Interviewer: The target is CD209 antigen-like protein C from Heterodontus francisci: MTDVKSVTGMSEETSSSLTELGTKISQLPQNLPHFQCPAQWIWFRQNCYYFSPNKKNWTDAQKSCALMDANLVVINSAVEQAFIGTLIAKRSWIGLSDSISEGDWRWVDGTDYTSSVKLWNQGEPNNSNNEDCAEELGSGKWNDMPCGNQLHWICEKSAQ

The starting design is a 92-residue minibinder: MKEVLEILLKAIETFIKAQKNDPELNPELKVLEILIPIVKKRMSDKKYKKEFKRLLKEVYKVLQELLKKVKNPDAKEIIKAFIINLIQINNQ

Predicted starting complex, target first:
Amino acid sequence: MTDVKSVTGMSEETSSSLTELGTKISQLPQNLPHFQCPAQWIWFRQNCYYFSPNKKNWTDAQKSCALMDANLVVINSAVEQAFIGTLIAKRSWIGLSDSISEGDWRWVDGTDYTSSVKLWNQGEPNNSNNEDCAEELGSGKWNDMPCGNQLHWICEKSAQ
Amino acid sequence: MKEVLEILLKAIETFIKAQKNDPELNPELKVLEILIPIVKKRMSDKKYKKEFKRLLKEVYKVLQELLKKVKNPDAKEIIKAFIINLIQINNQ
Repeated sequence: MTDVKSVTGMSEETSSSLTELGTKISQLPQNLPHFQCPAQWIWFRQNCYYFSPNKKNWTDAQKSCALMDANLVVINSAVEQAFIGTLIAKRSWIGLSDSISEGDWRWVDGTDYTSSVKLWNQGEPNNSNNEDCAEELGSGKWNDMPCGNQLHWICEKSAQ
Repeated sequence: MKEVLEILLKAIETFIKAQKNDPELNPELKVLEILIPIVKKRMSDKKYKKEFKRLLKEVYKVLQELLKKVKNPDAKEIIKAFIINLIQINNQ
């Protein structure tokens, strides 16, 4: 006895639908582009992302990314933010700071802040003293925080 | 490895909840709602390693069918990323 319908208790119509779906899946191209992300990094488009398992202050987080030939994440588009927002479980540093000049937010890679996407949580940045670094919230919005706080972080580098 | 997969599976669950307003996607969404909890349960159990790899393959195969139906280009990019990352993990 090898009849899938008998073993699974499935109707003939249901069994045919599952077979048809499996056939369509197997016909999809398996020759996807080779992405060049290291183990433990997550691929999206042209970039690789690392989600830290531990916490550091902003400066040490950026140094940790630099040791991996990366930066704290720079969010260049709404779709990049949407993807990162699905992945975040923990509040995390991003590569945005105004610590050099208060109110003058700068991305770590020199991307122009004025023309970039801005996804601050409601009422942020509130320009409170000592909140010169940006974090990604669990909701996919940004908040300004004291740079000395210990948070998880997200690194980004180009996929090869 | 396990940590990255947990991140991805949670992301997929969040994503499919956001897609439930489109009834054309329901067959694929319902299959994913069933498969993902099973994959999560099996990922920590050495006894089920072969079953786990087969189930993970079924997850990204269903995502490939979802990709054909989704029209929003941003959603397509996200689904592509889920598929590619899952294939990479399953090949390790």

Where do they meet?

Designer: Binder helix 4 lies on a largely hydrophobic target patch comprising I42, W43, F44, A82 and F83. Binder N85 hydrogen-bonds to the backbone of target W43, and binder E77 forms a salt bridge with target R45. Helix 1 covers target T86 and L87, while helix 3 meets target L21, I25 and L28. However plausible, all these structures and the binding effects that follow are computed, not measured.

Interviewer: What does E65L+E77V+F82S do to complex formation?

Designer: It is predicted to be strongly disfavoured. No reliable pose emerges, so the cause is uncertain. Valine cannot keep the salt bridge to target R45, and serine removes the ring resting against target F83. Leucine near target L21 and I25 apparently cannot compensate.

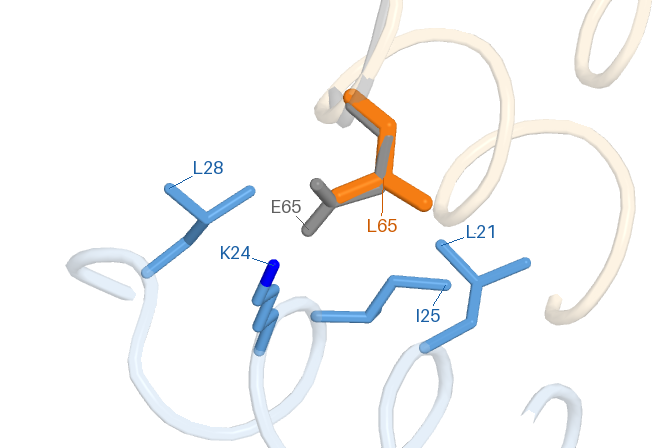
E65L overlaid on the earlier pose, with the old side chain gray, the new one orange, and target L21, K24, I25 and L28 blue. Only one of the repeated predictions is pictured each time, with dashes for its possible hydrogen bonds; the text goes by what most predictions agree on, which may be fewer bonds.

Interviewer: Is K61L+E77N+I87V an improvement or a regression?

Designer: A large predicted regression. Leucine 61 extends its contact from target I25 to L18 and L21, but asparagine 77 loses the salt bridge and valine 87 loses a faint touch on target L32. The binder shifts off target F35, suggesting that helix 4 loses more than helix 3 gains.

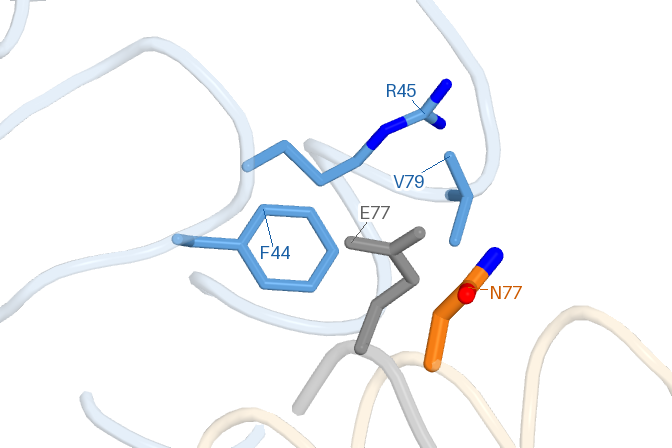
E77N beside target F44, R45 and V79.

Interviewer: Is I7L+K61F+N85Y an upgrade?

Designer: No, a steep predicted downgrade, without a dependable pose. Tyrosine may be too bulky to reproduce binder N85's hydrogen bond to target W43, though the mutations facing target L87 and I25 could contribute.

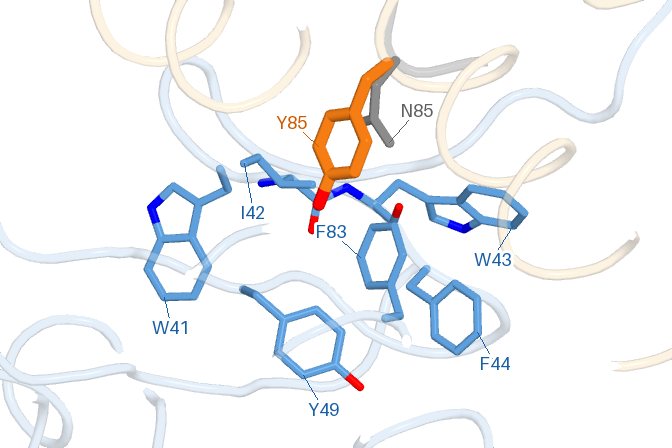
N85Y overlaid on the earlier pose, near target I42, W43 and F44.

Interviewer: Is I7L+K10R+I78F neutral for binding?

Designer: No, it is predicted to be beneficial, and becomes the baseline. Phenylalanine 78 keeps isoleucine's contacts with target A82 and F83 and adds F44 and V79. Leucine 7 reaches target I42 and F51 as well as L87. Where lysine only grazed target A89, arginine rests against it and hydrogen-bonds to target L87's backbone. Fuller hydrophobic coverage probably helps, but no mutation can be credited alone.

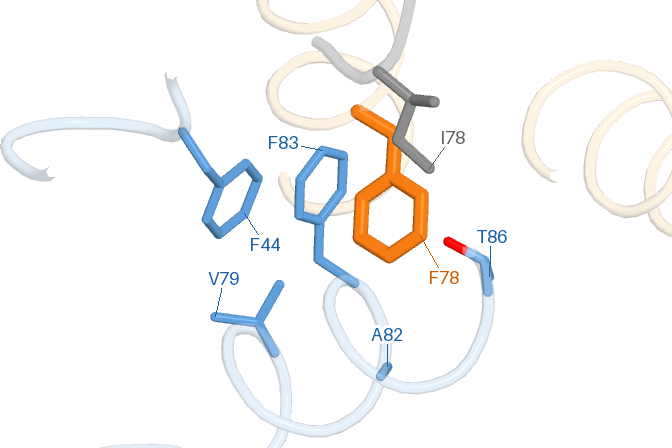
I78F among target F44, V79, A82 and F83.

Interviewer: Does F78A+A81M+I87V cost us anything?

Designer: Yes, much predicted binding is lost. Alanine 78 gives up the ring's contacts, methionine 81 trades target W43 for L87, and position 87 moves from target L32 to I25. The shifted binder regains the salt bridge to target R45, but its L7 and A11 leave target L87. Moving bulk from 78 to 81 seems to spoil the fit.

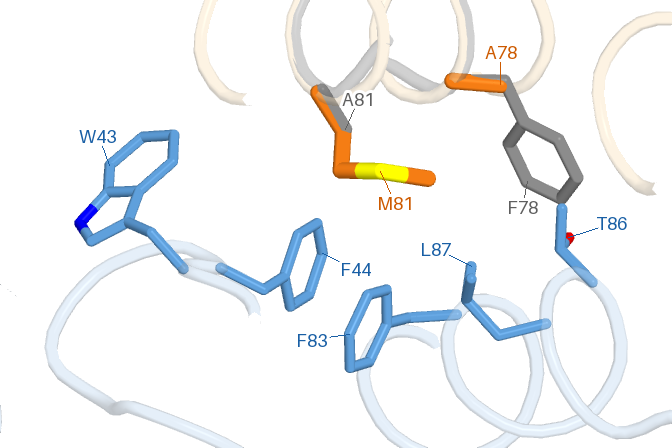
A81M and F78A near target W43, F44, F83 and L87, with the old binder overlaid on the new pose.

Interviewer: How does Y60R+Q64R+I84V affect complex formation?

Designer: It is predicted to be essentially unaffected, so the baseline stays. Neither arginine finds a stable partner, and valine 84 keeps target W43 while losing P33. The pose shifts and binder K61 leaves target I25, suggesting that contact is dispensable.

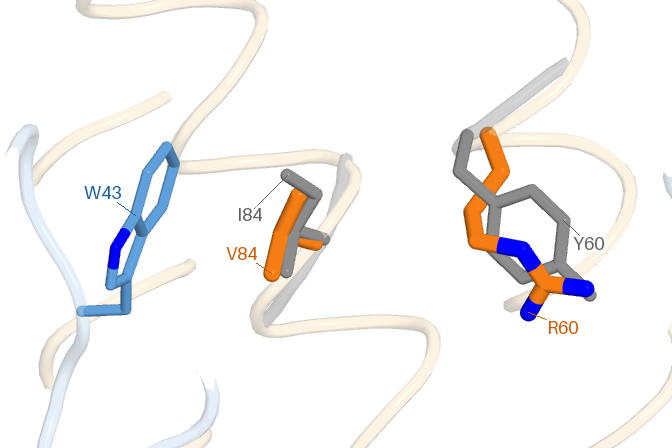
I84V and Y60R with target W43, the old binder overlaid on the new pose.

Interviewer: Does A11V+F78L+F82L improve on the baseline or regress?

Designer: It regresses sharply in the prediction, and no convincing pose remains. Two rings that met target F83 become leucines, so hydrophobicity alone may not suffice. Branched valine could also crowd target T86 and L87 where alanine fitted.

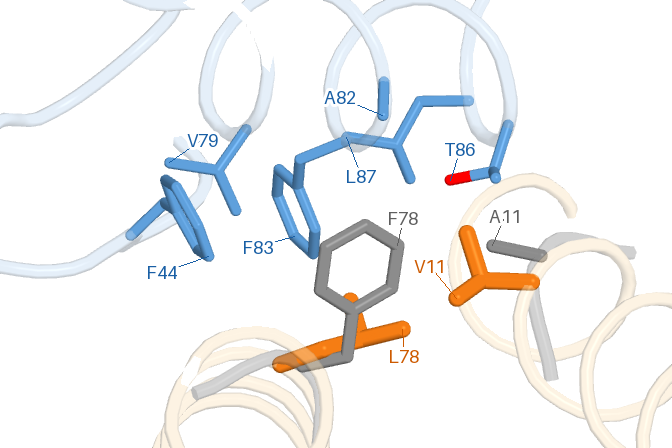
F78L and A11V overlaid on the earlier pose, near target F44, F83, T86 and L87.

Interviewer: Would E58D+F78L+A81E be an upgrade?

Designer: No, a major predicted downgrade, with no trustworthy pose. Binder E58 only brushed the target, so I suspect the others. Position 78 again loses its ring, and glutamate 81 brings a charge to where alanine nestled among target W43, F44 and F83.

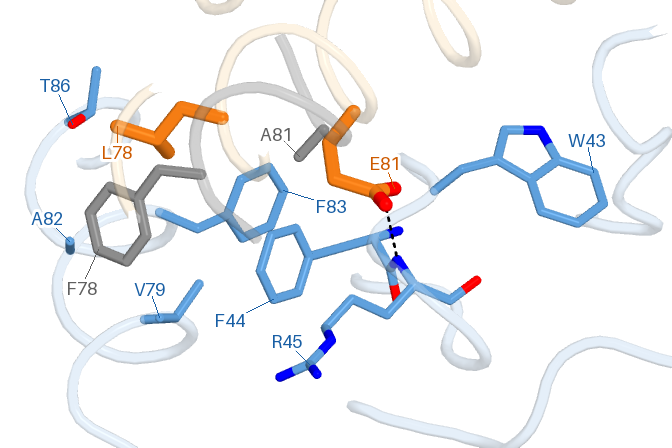
F78L and A81E beside target W43, F44, A82 and F83.

Interviewer: Is E3I+R10K+L55I a neutral change?

Designer: Yes, predicted neutral, and it is not kept. Lysine 10 replaces arginine's backbone hydrogen bond to target L87 with bonds to target T86 and I88, so either long donor seems workable. Position 3 loosens from target P53, and 55 stays out of contact.

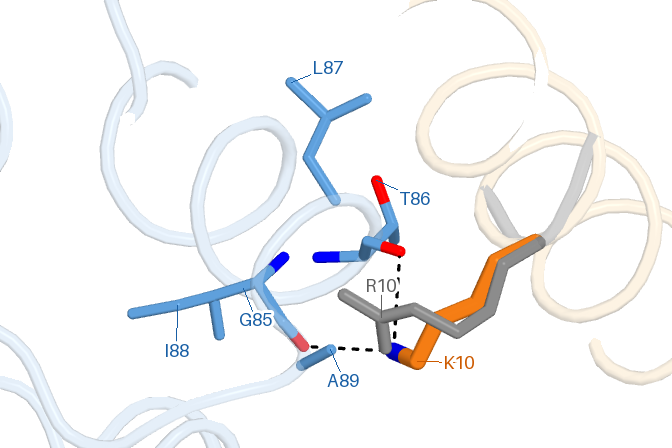
R10K near target T86, L87, I88 and A89, with the old binder overlaid on the new pose.

Interviewer: Is there a cost to I34Q+R54F+F82T?

Designer: Yes, a heavy loss of predicted binding. Two formerly idle positions find partners: glutamine 34 hydrogen-bonds to target T14, and phenylalanine 54 meets target T2 and V4. But threonine 82 and binder A81 lose target F83, while binder F78 loses target F44 and A82. Peripheral gains apparently cannot replace central packing.

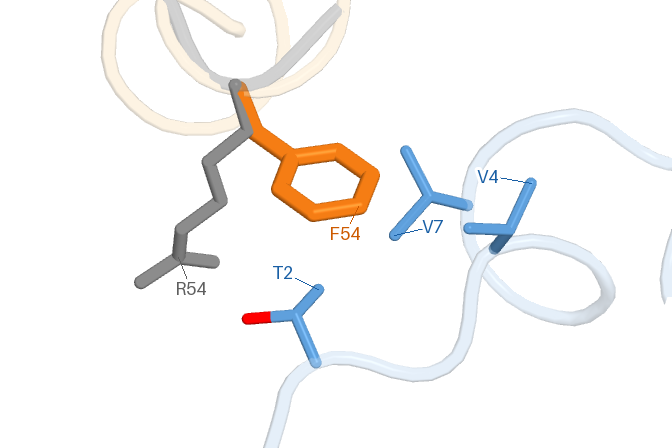
R54F near target T2, V4 and V7, with the old binder overlaid on the new pose.

Interviewer: What do you predict for A11S+E58K+Q88N?

Designer: Complex formation is expected to be about unchanged, and the baseline stands. Although the pose shifts, serine 11 preserves alanine's contacts with target T86 and L87 and adds a hydrogen bond to that threonine, so a small polar residue seems tolerated. Positions 58 and 88 make little or no contact before or after.

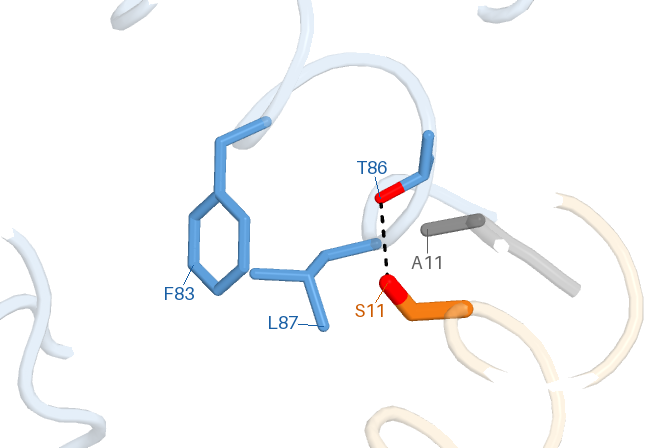
A11S beside target F83, T86 and L87.

Interviewer: Improvement or regression for K80L+N85F+Q88L?

Designer: A severe predicted regression, with no settled pose. Binder K80 and Q88 scarcely engaged the target, which points toward position 85. Phenylalanine's side chain cannot hydrogen-bond to target W43, and both trials with a ring here fare badly.

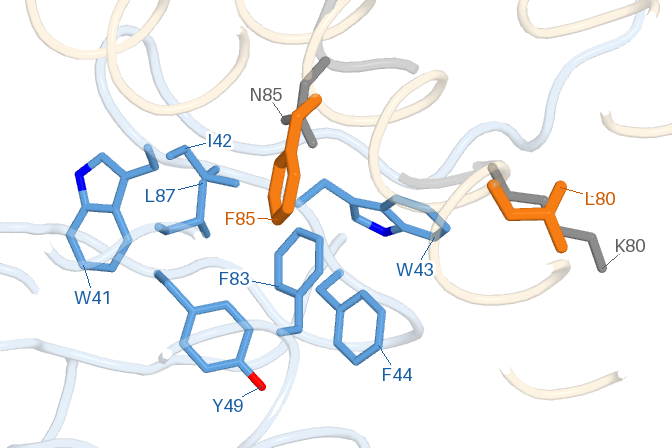
N85F and K80L overlaid on the earlier pose, near target I42, W43 and F44.

Interviewer: Is E3A+T14K+I84V an upgrade?

Designer: Yes, a predicted upgrade, and the new baseline. Lysine 14 lies against target T86, which threonine only skimmed, and valine 84 adds target F35 to P33 and W43. As the pose shifts, position 3 releases target P53 and binder K61 releases target I25. I84V also appeared in a neutral trial, so lysine's reach or the combination may matter.

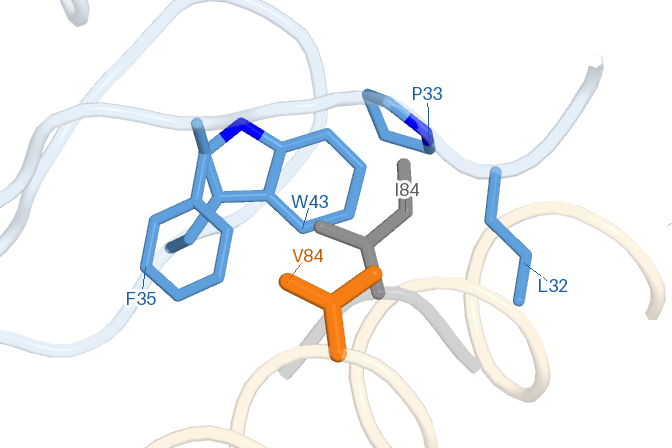
I84V among target L32, P33, F35 and W43.

Interviewer: Is D74N+E77K+I83L neutral?

Designer: No, it is predicted to be detrimental. Lysine 77 still touches target F44 and R45 in a shifted pose, but puts a positive charge near that arginine, probably causing repulsion. Asparagine 74 retains target V79, and leucine 83 loses only a glancing contact with target L32.

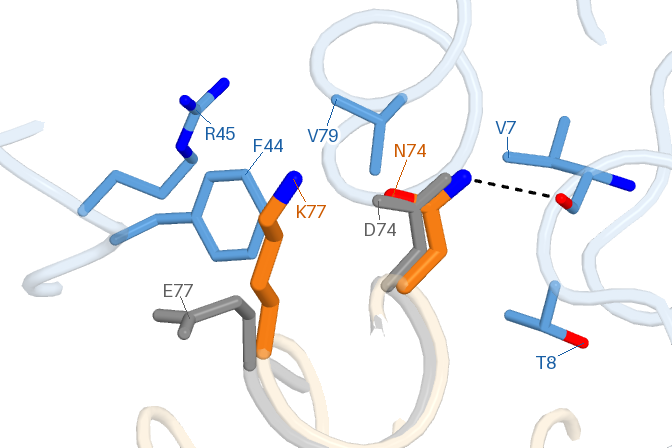
E77K and D74N near target F44, R45 and V79, with the old binder overlaid on the new pose.

Interviewer: Does L7F+K14S+D74S cost any binding?

Designer: Yes, the predicted loss is large. The pose shifts and serine 74 hardly reaches target V79, yet phenylalanine 7 retains target I42, F51 and L87, and serine 14 retains target T86. The contacts do not explain so large a drop.

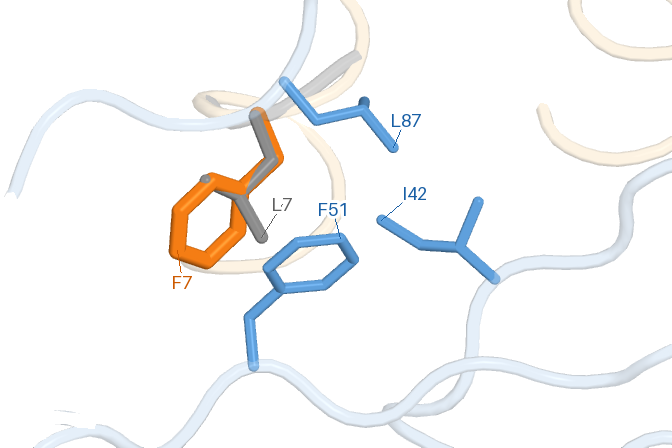
L7F near target I42, F51 and L87, with the old binder overlaid on the new pose.

Interviewer: Which design comes out best overall?

Designer: The one carrying I7L+K10R+I78F and E3A+T14K+I84V, predicted to bind far better than the start: MKAVLELLLRAIEKFIKAQKNDPELNPELKVLEILIPIVKKRMSDKKYKKEFKRLLKEVYKVLQELLKKVKNPDAKEFIKAFIVNLIQINNQ

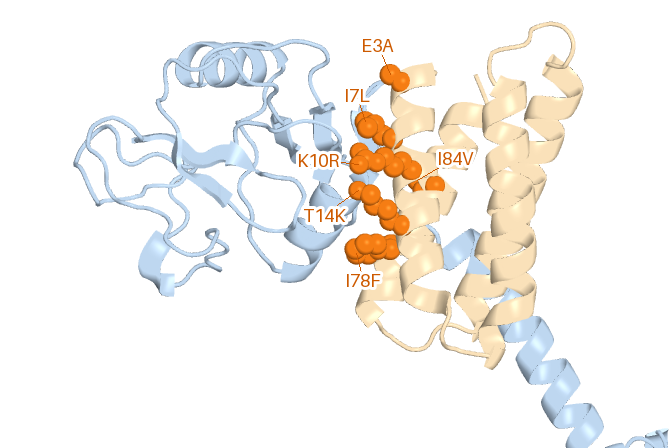
The final complex, with the target pale blue, the binder pale orange and side chains that differ from the start as orange spheres.

Interviewer: What does this target want from a binder?

Designer: Because mutations came in groups, the preferences are inferences. On helix 4, the predictions favour phenylalanines at 78 and 82 with a small alanine at 81, together covering target F44 and F83. They favour asparagine at 85 for target W43's backbone, valine or isoleucine at 84, and glutamate at 77 beside target R45. On helix 1, they favour leucine at 7, a long hydrogen-bond donor at 10, a small residue at 11, and possibly lysine at 14.

They argue against shrinking either central ring, putting bulk or charge at 81, placing an aromatic residue at 85 or a positive charge at 77, and trading the central hydrophobic patch for peripheral contacts.